# A minibinder against ribonuclease P protein component 4

The starting design is a helical, 67-residue minibinder set against ribonuclease P protein component 4 from *Methanosarcina mazei*.

Target: MPRAARKQQKNLIQNIAVQRMWRLFERAKVELPENPERSRHYVQLIRNISMRNRISIPREIKSRICKHCYSFLTPGYNARYRLNEGFVVITCEHCGKEMRYPYKKLK

Starting design: GREELMAKFVEKYGEDGKLYFKRLMEAIKNVDDKAIYRIAKMYKISEEDLFEAMMQHIAEMEAEENQ

The binder's helix 4 supplies most of the interface. Its Phe51, Met54 and Ile58 cover a largely hydrophobic target surface that includes Pro75, Leu83, Val88 and Tyr103, while its glutamates pair with surrounding lysines and arginines. Helix 3 meets the target's Leu83, and helix 2 reaches the target's Tyr103. Every structure and outcome here reflects a computed view of the interface, not an experiment.

## Around the target's Pro102 and Tyr103

The variant D33S/I58V is predicted to weaken binding relative to the start. In helix 3, Ser33 still touches the target's Leu83 but lacks aspartate's hydrogen bond to Tyr103. In helix 4, Val58 exchanges the target's Pro102 for Tyr101. The binder's Ile28 and Ile36 also lose Tyr103, suggesting looser packing around that ring, though neither mutation can be blamed alone.

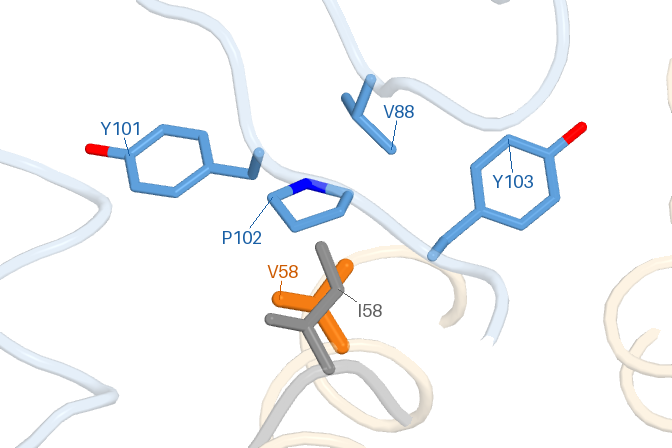
I58V beside the target's Tyr101, Pro102 and Tyr103, with the old side chain gray, the new one orange and target residues blue. Here and below, any dashes link polar atoms that lie close in one sampled model; the discussion ignores those that don't recur across predictions.

I58Q, also made on the starting design, is computed to be unfavorable. Glutamine keeps isoleucine's contact with the target's Pro102 but loses Tyr103. A flexible, polar amide probably covers the aromatic ring less well than a branched hydrocarbon.

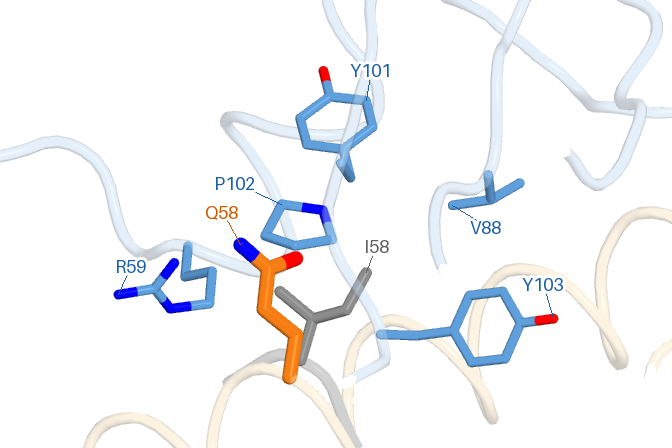
I58Q near the target's Val88, Pro102 and Tyr103.

## Along the target's Tyr81–Leu83 strand

Y37W/E47I leaves predicted binding about the same, so the start remains the running best. In helix 3, Trp37 rests on the target's Leu83 without tyrosine's hydrogen bond to its backbone. In helix 4, Ile47 meets the target's Pro75, giving up glutamate's hydrogen bond to Gly76 and contact with Tyr81. New nonpolar contacts may offset these losses.

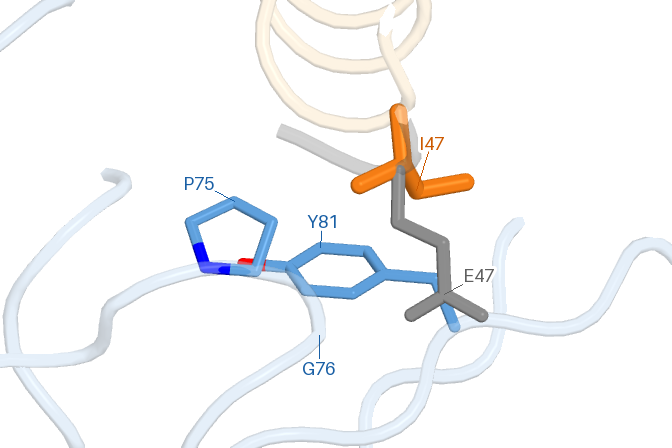
E47I beside the target's Pro75, Gly76 and Tyr81.

D33E is expected to help and becomes the running best. Glutamate keeps the charge and adds a methylene group. Like serine earlier, it stays against the target's Leu83 and loses the hydrogen bond to Tyr103. That bond therefore seems dispensable, but the contacts do not explain the gain.

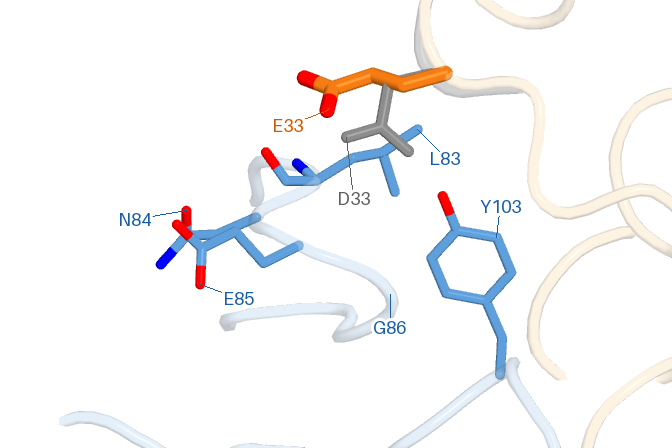
D33E near the target's Leu83, Asn84, Glu85 and Tyr103.

## The hydrophobic center

Adding M54L/I58H is predicted to strengthen binding, and both mutations are carried forward. Leu54 retains methionine's contacts with the target's Leu83, Val88 and Tyr103 and also reaches Tyr81. His58 leaves the target's Tyr103 but stays on Tyr101 and Pro102, adding a hydrogen bond to the Pro102 backbone. Leucine may fill the hollow more snugly, while histidine can both pack and donate a hydrogen bond. Their separate contributions are unknown.

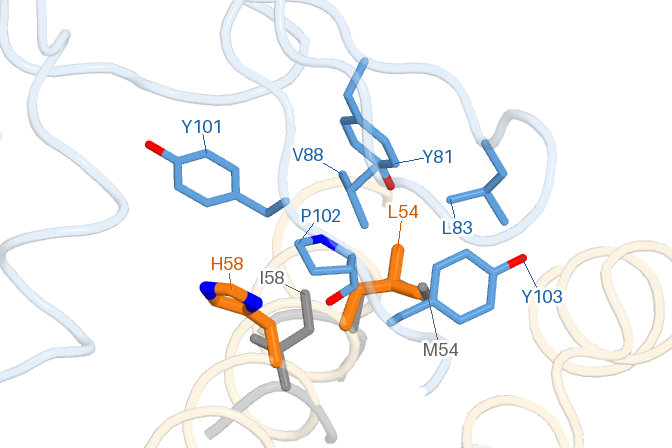
M54L/I58H among the target's Tyr81, Leu83, Val88, Tyr101, Pro102 and Tyr103.

I36F/E64K is expected to hurt and is set aside. The binder's Ile36, in helix 3, spans the target's Leu83 and Tyr103, whereas the bulkier Phe36 meets only Leu83. Late in helix 4, Glu64 only grazes the target's Lys105, and Lys64 finds no lasting partner. Poorer packing, the charge reversal or both could be responsible.

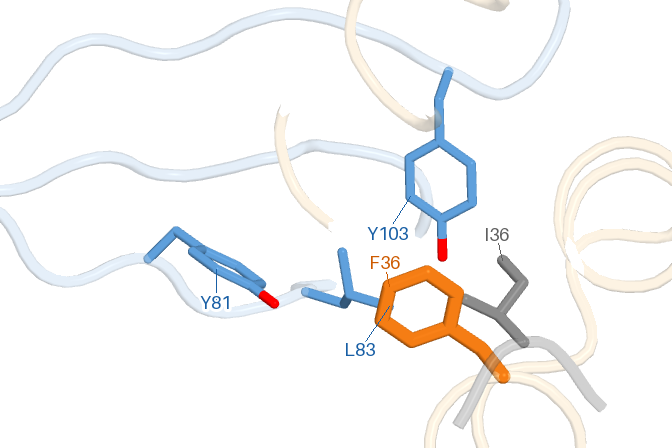
I36F beside the target's Tyr81, Leu83 and Tyr103.

## The charged rim

With E48Y, predicted binding is essentially unchanged, and the running best stands. Early in helix 4, Glu48 forms salt bridges with the target's Lys29 and Arg64; tyrosine instead lies against Thr74. The new packing may compensate, or the bridges may be worth little because water competes for charged groups.

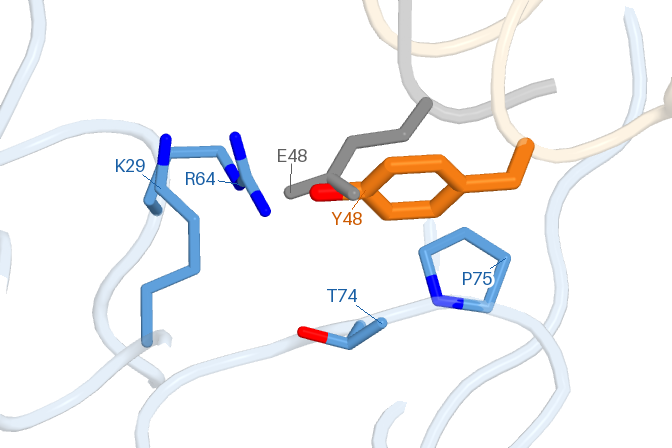
E48Y near the target's Lys29, Arg64, Thr74 and Pro75.

A59L/M61V, farther along helix 4, is computed to be favorable and joins the running best. Alanine hardly reaches the target's Arg59, but leucine lies against both Arg59 and Glu60, plausibly using the hydrocarbon portions of their side chains. Val61 keeps the target's Lys105 while giving up methionine's contacts with Tyr103 and Lys104. Nearby, the binder's Glu64 regains a salt bridge to Lys105, and its Glu65 hydrogen-bonds to the backbone of the target's Leu106. The end of the helix may sit better, though the credit belongs to the pair.

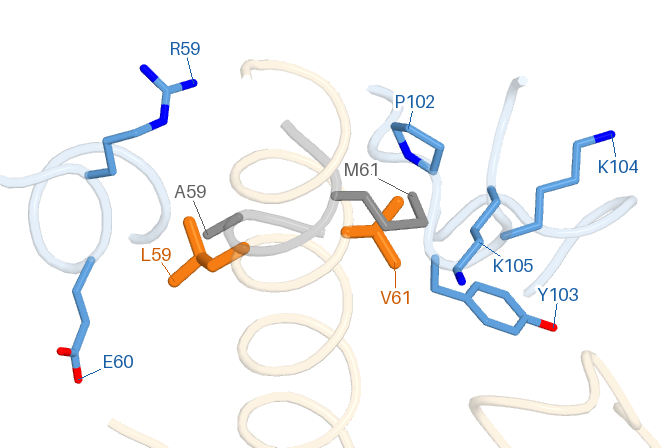
A59L/M61V near the target's Arg59, Glu60, Tyr103, Lys104 and Lys105.

## Between the target's Leu83 and Tyr103

I36V is predicted to weaken binding, so isoleucine stays. Shorter by one carbon, valine touches the target's Leu83 but no longer Tyr103. Phenylalanine loses the same contact, which suggests that spanning these residues takes a particular shape as well as hydrophobicity.

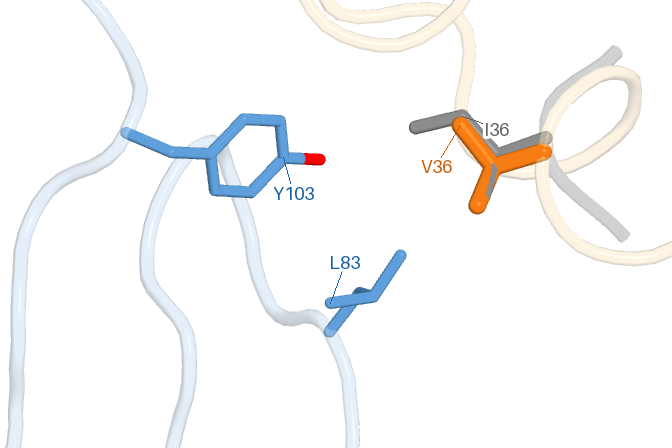
I36V beside the target's Leu83 and Tyr103.

## The target's Arg59 and C-terminal tail

E62Y/E65M is computed to be roughly neutral and is not kept. The binder's Tyr62 still lies against the target's Arg59 but cannot form glutamate's salt bridge. The binder's Met65 touches the target's Leu106, replacing hydrogen bonds to Leu106 and Lys107. Packing apparently substitutes for polar contacts at this edge without improving on them.

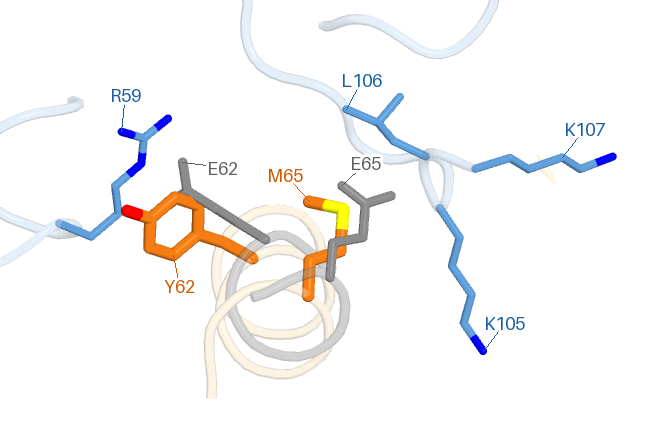
E62Y/E65M near the target's Arg59, Lys105, Leu106 and Lys107.

E62Y alone is expected to make little difference, and the running best is unchanged. The salt bridge to the target's Arg59 again disappears, while the binder's His58 gains a possibly compensating hydrogen bond to that arginine. In both variants the binder's Glu48 also loses its salt bridges, further evidence that they are dispensable.

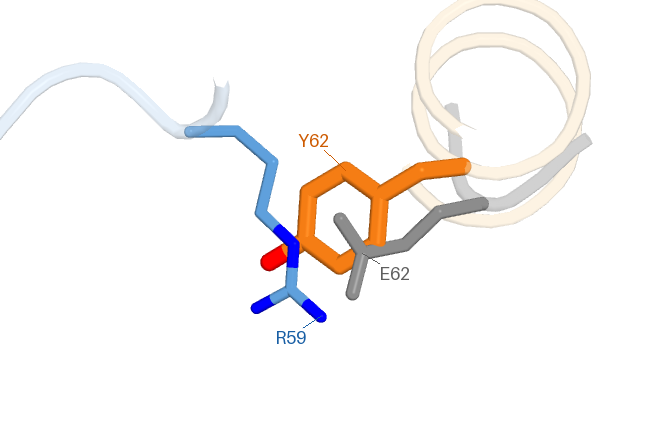
E62Y beside the target's Arg59.

## The target's Tyr81 and the borders of the center

L50A, in helix 4, is predicted to strengthen binding and is carried forward. Leucine only brushes the target's Tyr81, yet the smaller alanine sits against it. The binder's Glu47 also gains contacts with the target's Gly76 and Arg80, although a backbone hydrogen bond to Tyr81 is lost. Removing bulk may let the helix settle closer.

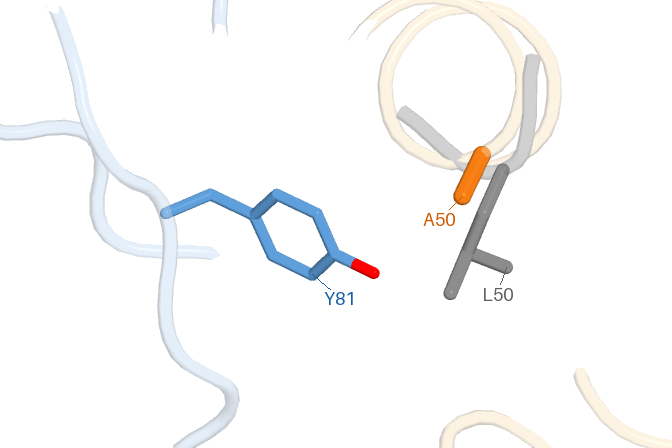
L50A beside the target's Tyr81.

I28M/E52D has no clear effect on predicted binding and is not retained. In helix 2, Met28 makes only glancing contact with the target's Tyr103, where isoleucine packs against it. In helix 4, Asp52 preserves the salt bridge to the target's Arg64, so a shorter acid appears sufficient.

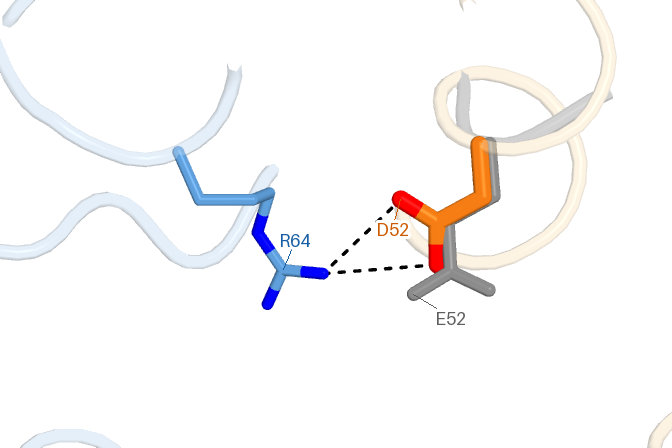
E52D beside the target's Arg64.

Y37K/H58M is computed to be strongly unfavorable. Tyr37 of the binder rests on the target's Leu83 and hydrogen-bonds to its backbone; lysine shifts both interactions to Tyr81. The binder's Met58 touches the target's Val88, Tyr101 and Tyr103 but loses histidine's packing and hydrogen bond at Pro102. The binder's Ile36 also leaves Leu83. Disturbing both backbone anchors may shift the whole interface, although neither mutation is tested alone.

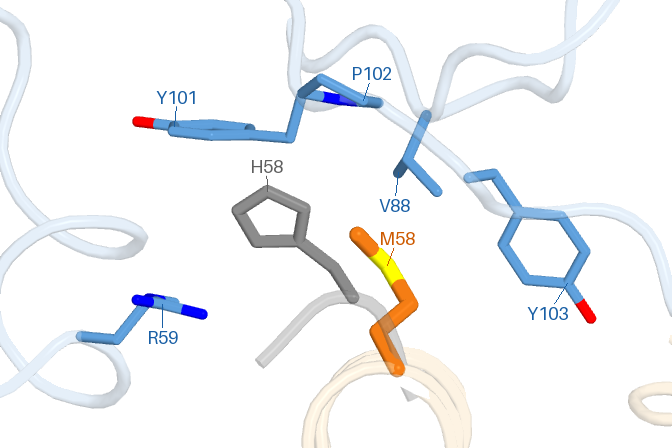
H58M among the target's Val88, Tyr101, Pro102 and Tyr103.

## The whole interface

The best design overall is D33E/L50A/M54L/I58H/A59L/V61-containing, with M61V supplying that valine. It is computed to be far more favorable than the start, and its interface is predicted with confidence.

Final design: GREELMAKFVEKYGEDGKLYFKRLMEAIKNVDEKAIYRIAKMYKISEEDAFEALMQHHLEVEAEENQ

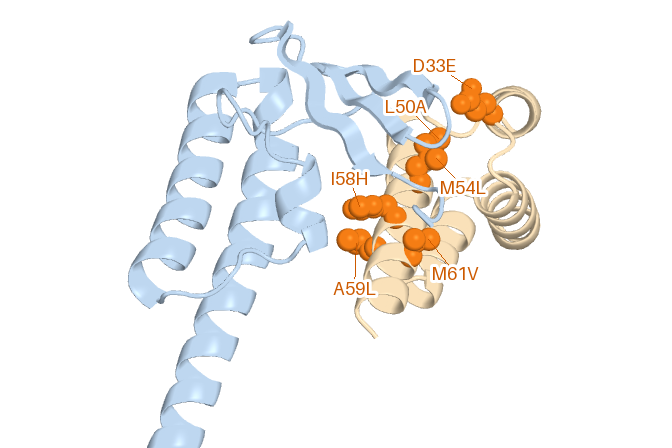
The final complex, with the target pale blue, the binder pale orange and side chains that differ from the start as orange spheres.

The predictions favor a closely fitted hydrophobic center, with the binder's Ile36, Phe51 and Leu54 covering the target's Tyr81, Leu83, Val88 and Tyr103. On either side, the binder's Tyr37 and His58 combine ring packing with hydrogen bonds to the target backbone. Single mutations support glutamate at binder position 33, isoleucine at 36 and a small alanine at 50. Leu54 with His58, and Leu59 with Val61, are supported only as pairs, and Phe51 is never varied.

The charged rim looks more tolerant: acids at binder positions 48, 52 and 62 complement the basic target, but tyrosine does about as well at 48 or 62. The predictions argue against shortening Ile36, introducing Phe36 with Lys64 or Ser33 with Val58, placing glutamine at 58 and, most strongly, replacing Tyr37 and His58 together with lysine and methionine.